The target was Secretion system C-terminal sorting domain-containing protein, from Bacteroidetes bacterium ADurb.Bin141.

Target sequence: MTVYPNPSTGKLNILFAKPIARGTIEIQSILGEKILKQNIYNRSEMVITPENISDGIYFVKVFDGNETLCRKLIIKH

Starting antibody Fv, numbered sequentially along each chain: VH: EVQLVESGGGLVQPGGSLRLSCAASEITISGYAMRWVRQAPGKGLEWVSDITPSGNTRYADSVKGRFSISRDNSKNTMYLQMSDLRAEDTAVYYCARLNVRVLYGMDVWGQGTTVTVSS VL: DIQMTQSPASLSASVGDRVTISCQASQDMEQVVNWYQHKPGRAPKLLIFDASRLHTGVPSRFSGSGSGTHFTLTISSLQPEDIATYYCLQFSYTGVTFGGGTKVEIK

Predicted starting complex, target first:
């Protein structure tokens, strides 16, 4: 999984290594605060712009139906 | 000058309860995550708990179910409610503010308050 | 939960010596690693954040490096005021872990 840009000003492009038929994506702050969670249906990529996201360090967590992949994300406006 | 002041420490018997306060002055806690860190006599620093600006909480396993962190932004104060205290909870308790500009570094600390759990 | 193994537990060095302290994470969770200085009777002080970034007001003889599971704090020329215990700290969404500390003394 690739997340760019990183650092980001808010907009995230997410590329999966293989298409995901059914899964979830979750963004969580490094302090454990949940920012968003969305379902993934038949996609190889997504574009996400979380509302009102503050500067900080986050994790992007993708469940592909079998395993969870995680990437560190830096938001800096 | 002192920007964070802990209070409420003291001597307490095992099984007892104690409430610590961390009052901020000249700085705000609103919009900042806050943390408790303790140091038992002769031991290193240990994370106890933190609380986000929105009130999400995390606890070390050693205190989970016994301690409760909270905040009152209108009073510029963070709290640690400690229950079922044990000898191993004896420590100096520090509060700290986390700063996102230093990637959640604890850049402001209080001077500490001492909790002694003894018969 | 991530454990941080810090070494050495203590060291003794002469003024002007180069000192290196290491910290090993039990696994790579893309954790953030910071370094703190703690002198007896005082509050801890932030030295280094995000492995290598020097906090404002910290002398330039302090530096940090590392990524993944291996992190170091270096004092390029030890000074008498650097007598303290030094802690690495990791944090991730799962929690916060200090290393065991490294006590630095002057010979």
């Amino acid at each position: 999984m690739t997340v760019y840009p990183n650092p980001s000003t808010g907009k995230l492009n997410i590329l999966f290594a293989k298409p995901i038929a059914r899964g979830t994506i979750e963004i969580q702050s490094i302090l454990g605060e949940k920012i968003l969670k969305q379902n993934i249906y038949n996609r190889s990529e997504m574009v996400i712009t979380p509302e009102n996201i503050s500067d900080g360090i986050y994790f992007v967590k993708v469940f592909d139906g079998n395993e969870t992949l995680c990437r560190k994300l830096i938001i800096k406006h | 000058e002192v920007q964070l002041v802990e209070s409420g420490g003291g001597l307490v018997q095992p099984g007892g309860s104690l409430r610590l306060s961390c009052a901020a002055s000249e700085i705000t806690i609103s919009g900042y995550a806050m943390r408790w860190v303790r140091q038992a006599p002769g031991k290193g620093l240990e994370w106890v708990s933190d609380i986000t600006p929105s009130g999400n909480t995390r606890y070390a396993d050693s205190v989970k179910g016994r301690f409760s962190i909270s905040r009152d932004n209108s009073k510029n104060t963070m709290y640690l409610q400690m229950s079922d205290l044990r000898a191993e909870d004896t420590a100096v308790y520090y509060c700290a503010r986390l700063n996102v500009r230093v990637l959640y570094g604890m850049d402001v600390w209080g001077q500490g308050t001492t909790v002694t759990v003894s018969s | 939960d991530i454990q941080m193994t810090q070494s050495p537990a203590s060291l003794s060095a002469s003024v002007g010596d180069r000192v290196t302290i290491s910290c090993q994470a039990s696994q790579d969770m893309e954790q953030v690693v910071n370094w703190y200085q703690h002198k007896p009777g005082r509050a801890p002080k932030l030295l280094i954040f995000d492995a290598s970034r020097l906090h404002t007001g910290v002398p330039s003889r302090f530096s940090g490096s590392g990524s993944g599971t291996h992190f170091t704090l270096t004092i390029s020329s030890l000074q008498p005021e650097d007598i303290a215990t030094y802690y690495c700290l990791q944090f991730s969404y799962t929690g916060v872990t200090f290393g065991g500390g490294t006590k630095v003394e002057i010979k």

None of these antibodies was made or assayed; every structure and binding effect is a computed prediction.

## Mutant 1: heavy 52 and light 93

Heavy T52A/light Y93W was predicted to outperform the starting design and was carried forward. Light Y93, in CDR-L3, had rested on target F59 alone, whereas the broader tryptophan also covered target Q28, K61 and C70. Heavy A52, in CDR-H2, kept threonine's contacts with target L31 and E33. Wider coverage of the target's strands was a plausible reason for the gain, but neither edit was tried alone.

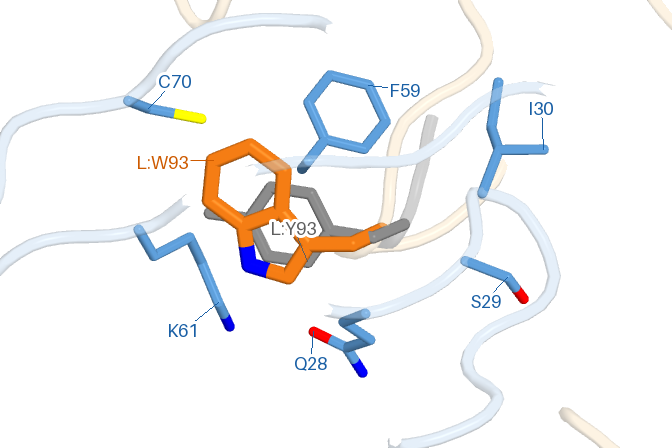
Light Y93W, with the old side chain gray, the new one orange, and target Q28, F59, K61 and C70 among the residues in blue. In every panel, a dashed line is a polar contact in that particular model; the text follows the consensus of the predictions, so the two can differ.

## Mutant 2: light 32

If tested, light V32H should come out far behind the best design so far. The CDR-L1 valine had sat against target I30, and with histidine no reliable binding arrangement emerged. A larger, polar ring may have fitted this hydrophobic spot poorly.

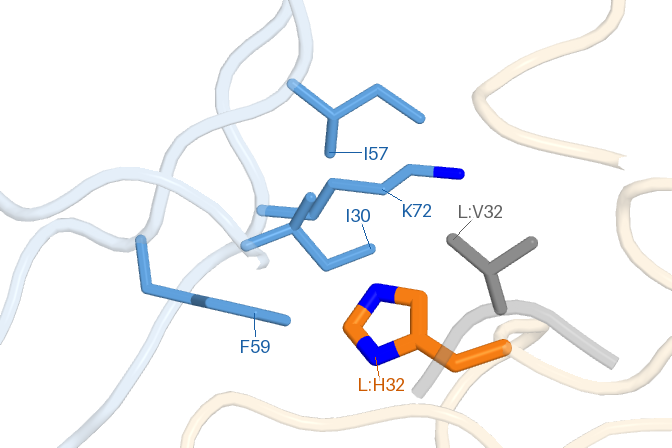
Light V32H with target I30, I57, F59 and K72.

## Mutant 3: heavy 103

Heavy L103Y appeared beneficial to predicted binding and was kept. Leucine at this CDR-H3 position had touched only target I57. Tyrosine held that contact and reached target I74, suggesting that a ring was better able to span the two isoleucines.

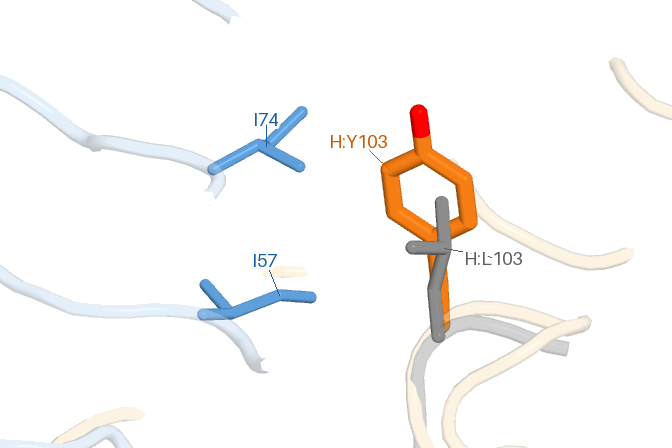
Heavy L103Y beside target I57 and I74.

## Mutant 4: heavy 50 and 56

Heavy D50N/N56F outperformed the best design so far in the predictions, and both CDR-H2 edits were retained. Heavy N56 had touched target E33 and hydrogen-bonded to the backbone of target L31. Phenylalanine traded that bond for contact along the target's L31, G32 and E33 loop. Heavy 50 only grazed target L31 before and after, but shed a negative charge. Elsewhere, heavy Y104 gained a hydrogen bond to the target backbone and heavy R58 lost one. Either the added ring or the removed charge could have helped.

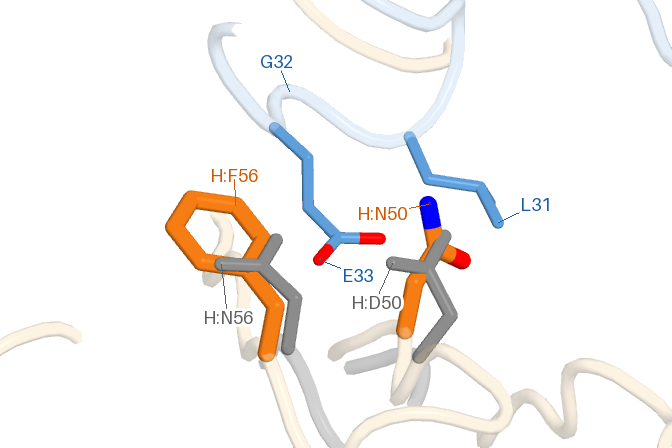
Heavy D50N/N56F with target L31, G32 and E33.

## Mutant 5: heavy 104 and light 91

In a test, heavy Y104R/light F91Y would be expected to fall behind the best design so far. Heavy Y104, in CDR-H3, had nestled against target I30, L31, G56 and I57, while arginine found no stable contact. Light 91, in CDR-L3, kept target I30 but exchanged target L31 for F59. Losing the heavy-chain ring probably hurt, although the edits were not separated.

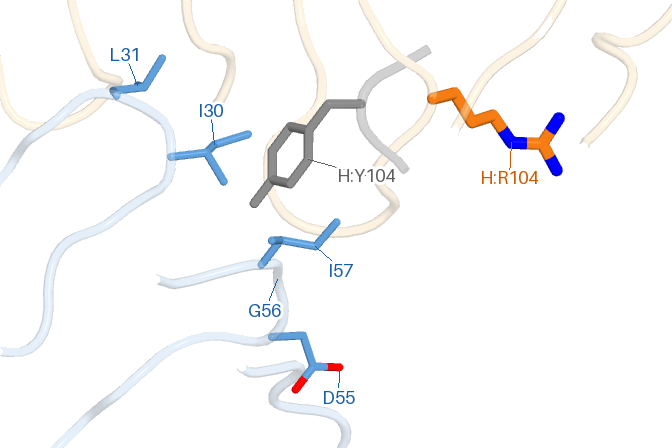
Heavy Y104R with target I30, L31, G56 and I57.

## Mutant 6: heavy 103 and light 91

Heavy Y103F/light F91L appeared inconsequential for modelled binding and was not adopted. Heavy F103 still spanned target I57 and I74, so the tyrosine hydroxyl seemed dispensable. Light L91 stayed on target I30 while letting go of target L31.

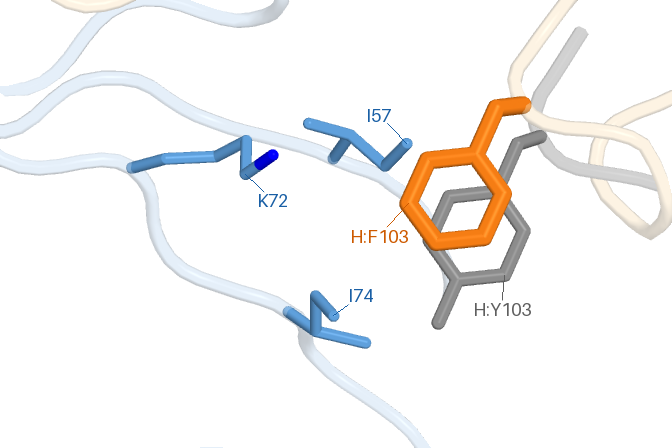
Heavy Y103F near target I57, K72 and I74.

## Mutant 7: heavy 52 and 104

Heavy A52T/Y104D was predicted to underperform the best design so far by a wide margin. The restored threonine touched target L31, as alanine had. Aspartate kept only target I30 from the tyrosine's patch and lost the hydrogen bond to the backbone of target I57. Placing a small, charged group among hydrophobic side chains was the likelier cost.

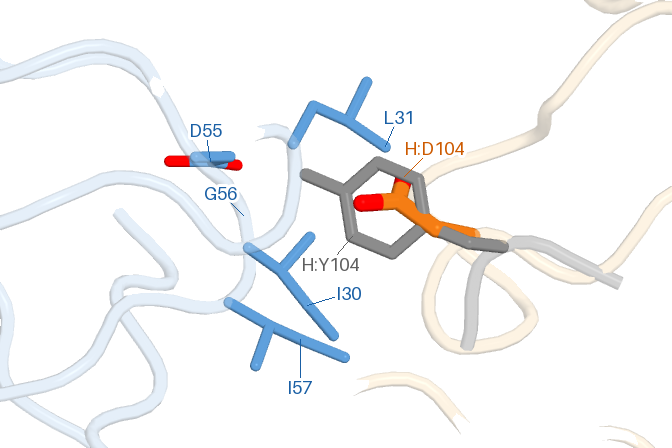
Heavy Y104D with target I30, L31, G56 and I57.

## Mutant 8: light 50 and 92

If made, light D50R/S92D should finish far behind the best design so far. Light 50, in CDR-L2, went from brushing target K72 to lying against target I74, while heavy Y103 lost both target I57 and I74. Light 92, in CDR-L3, had been marginal and now pressed an acid against target F59. Arginine may have displaced the tyrosine, or aspartate may have suited its nonpolar neighbour poorly.

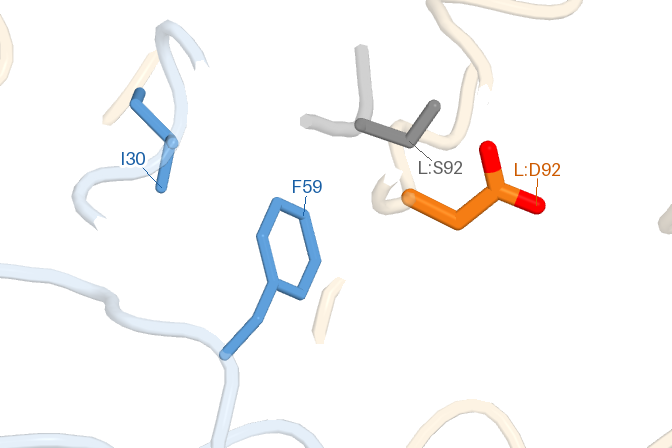
Light S92D beside target I30 and F59.

## Mutant 9: heavy 100

Heavy V100K looked neutral for predicted binding and was set aside. The CDR-H3 valine had scarcely reached target D55 and G56, whereas lysine lay against target D55 and hydrogen-bonded to its backbone. Heavy Y104 meanwhile lost its bond to target I57. The added polar contact brought no evident net benefit.

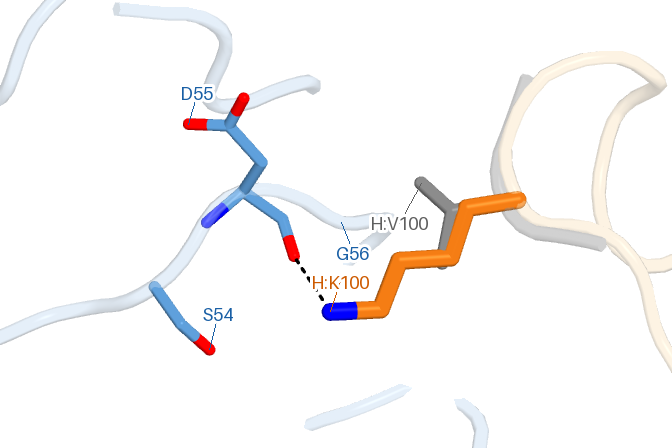
Heavy V100K near target S54, D55 and G56.

## Mutant 10: heavy 104

Heavy Y104L greatly underperformed the best design so far in the modelling. Leucine touched only target I57, giving up target I30, L31 and G56 and the backbone hydrogen bond. This lone edit showed the position's importance directly. Hydrophobicity was apparently insufficient without the tyrosine's size and shape.

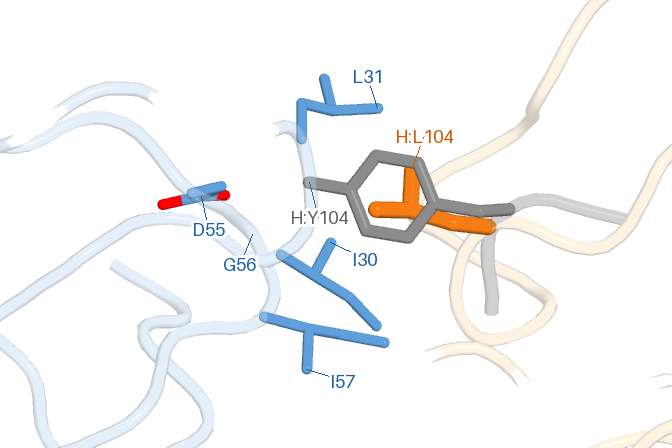
Heavy Y104L with target I30, L31, G56 and I57.

## Mutant 11: heavy 100 and light 30

Were heavy V100D/light E30Y tested, it should trail the best design so far badly. Light E30, in CDR-L1, had formed a salt bridge with target R71 and a hydrogen bond to the backbone of target K72. Tyrosine lost both and only skimmed that lysine. Heavy D100 made no lasting contact, perhaps repelled by target D55, and heavy Y104 slipped off target G56. Either edit could have been responsible.

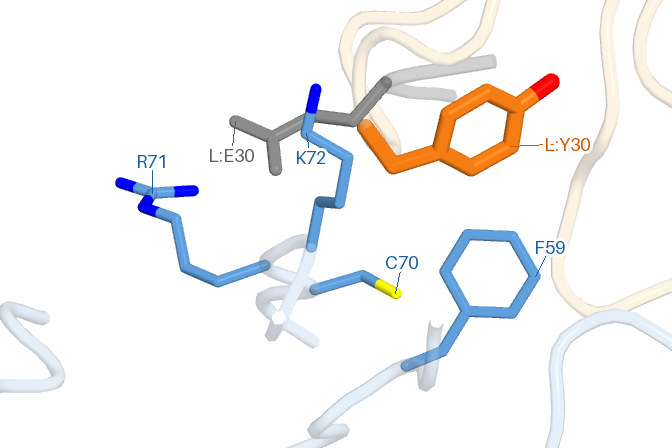
Light E30Y with target F59, C70, R71 and K72.

## Mutant 12: light 91

Light F91L alone appeared to make little difference to computed binding and was not kept. As in mutant 6, leucine held target I30 and released target L31. The position therefore did not seem to need an aromatic ring.

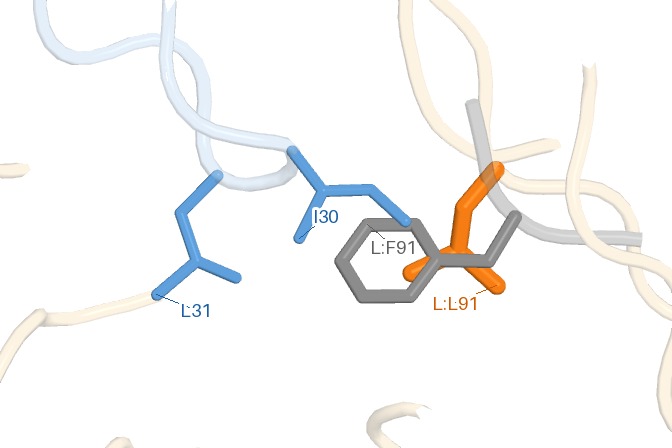
Light F91L beside target I30 and L31.

## Mutant 13: light 29 and 30

Light M29K/E30I was predicted to roughly match the best design so far, which stayed unchanged. Light 29 remained at the fringe of target F59. Isoleucine gave up the glutamate's salt bridge and hydrogen bond but lay along target C70, R71 and K72. Close nonpolar contact with this strand, which tyrosine had lacked, may have compensated.

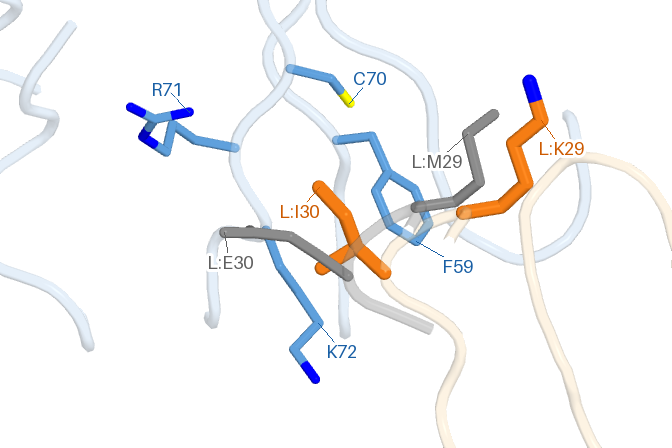
Light M29K/E30I with target F59, C70, R71 and K72.

## Mutant 14: light 91

If tested, light F91M should come out ahead of the best design so far, and it was carried forward. Methionine kept target I30 and lost target L31. Light V32 gained target I57, and light D50 formed a salt bridge with target K72, but both contacts had also appeared in poorer mutants. The flexible side chain may have fitted more comfortably, though the contacts did not explain its advantage over leucine.

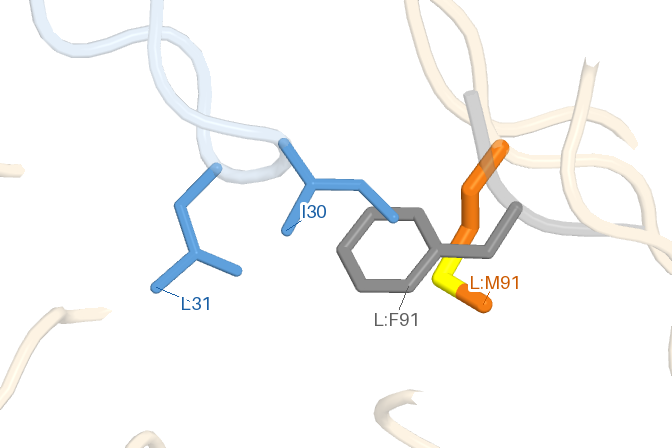
Light F91M beside target I30 and L31.

## Mutant 15: heavy 58

Heavy R58D seemed immaterial to predicted binding and was left out. The CDR-H2 arginine had leaned on target G32, while aspartate merely brushed target L31. Tolerance of a charge reversal suggested that this contact contributed little.

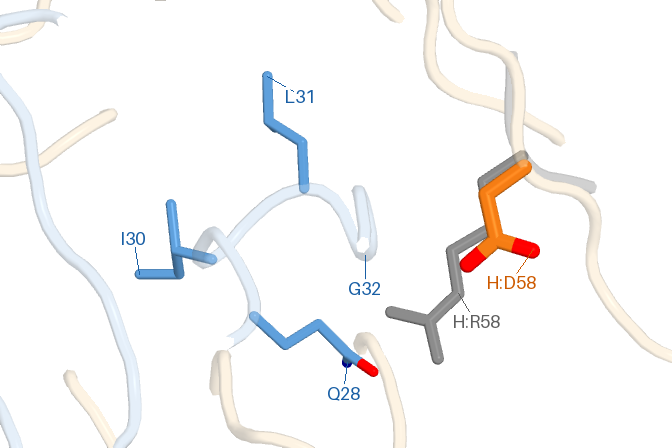
Heavy R58D near target Q28, I30, L31 and G32.

## Mutant 16: heavy 58 and 101

Heavy R58D/R101E about equalled the best design so far in the predictions and was not retained. Heavy D58 behaved as before. Heavy 101, in CDR-H3, went from having no regular partner to grazing target K76. Neither arginine's charge seemed necessary.

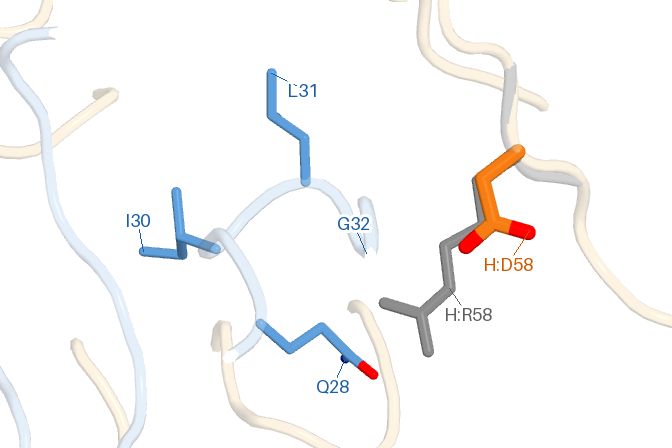
Heavy R58D, from the paired edits, with target Q28, I30, L31 and G32.

## Mutant 17: heavy 56 and 104

In an experiment, heavy F56R/Y104S would be expected to come out behind the best design so far. Heavy R56 kept contact with target E33 and hydrogen-bonded to the backbone of target G32, but brought its positive charge close to target K34. Serine retained only target I30 from the tyrosine's patch. Both repulsion and lost packing may have contributed.

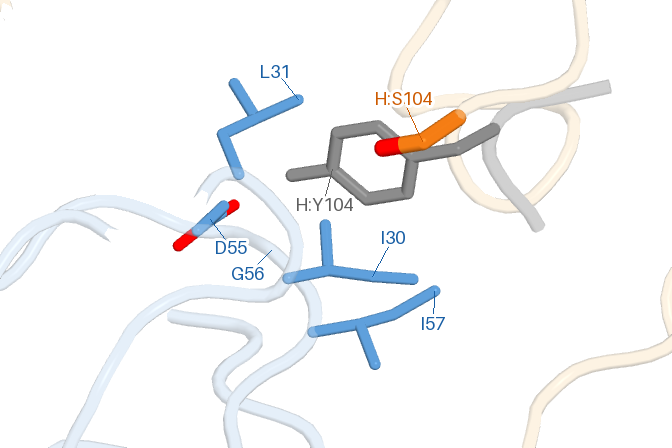
Heavy Y104S with target I30, L31, G56 and I57.

## What the predictions favored

The best design overall was mutant 14, carrying heavy D50N/T52A/N56F/L103Y and light F91M/Y93W. It was predicted to bind far better than the start, with a confidently modelled interface.

Final sequence: VH: EVQLVESGGGLVQPGGSLRLSCAASEITISGYAMRWVRQAPGKGLEWVSNIAPSGFTRYADSVKGRFSISRDNSKNTMYLQMSDLRAEDTAVYYCARLNVRVYYGMDVWGQGTTVTVSS VL: DIQMTQSPASLSASVGDRVTISCQASQDMEQVVNWYQHKPGRAPKLLIFDASRLHTGVPSRFSGSGSGTHFTLTISSLQPEDIATYYCLQMSWTGVTFGGGTKVEIK

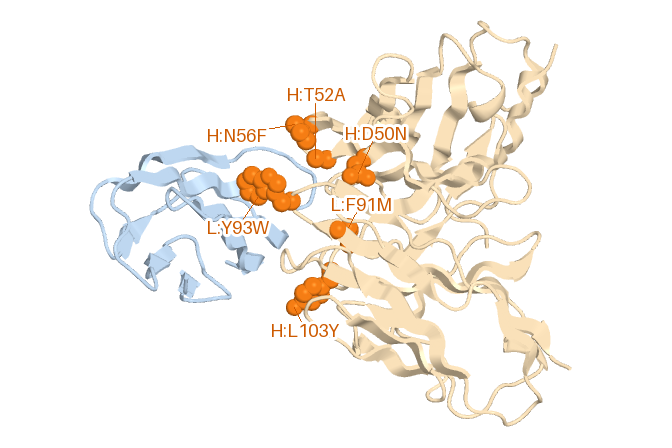
The whole final complex, with the target pale blue, the binder pale orange and the side chains that differ from the start as orange spheres.

The predictions favored broad coverage of the hydrophobic surface formed by target I30, L31, I57, F59 and I74. Tyrosine at heavy 104 was central, as every mutant that replaced it fared worse. Heavy 103 suited an aromatic ring spanning target I57 and I74. Around target I30, the preferred residues were a compact valine at light 32 and methionine at light 91. Tryptophan at light 93 over target F59 and phenylalanine at heavy 56 along target G32 and E33 were also favored, though each arrived with a second edit.

Charge mattered little at heavy 58 and 101, and light 30 accepted glutamate or isoleucine lying against target R71 and K72. The predictions argued most directly against histidine at light 32 and against removing the ring at heavy 104. Light D50R/S92D and heavy V100D/light E30Y were also combinations to avoid, although the harm could not be assigned to one edit in either pair.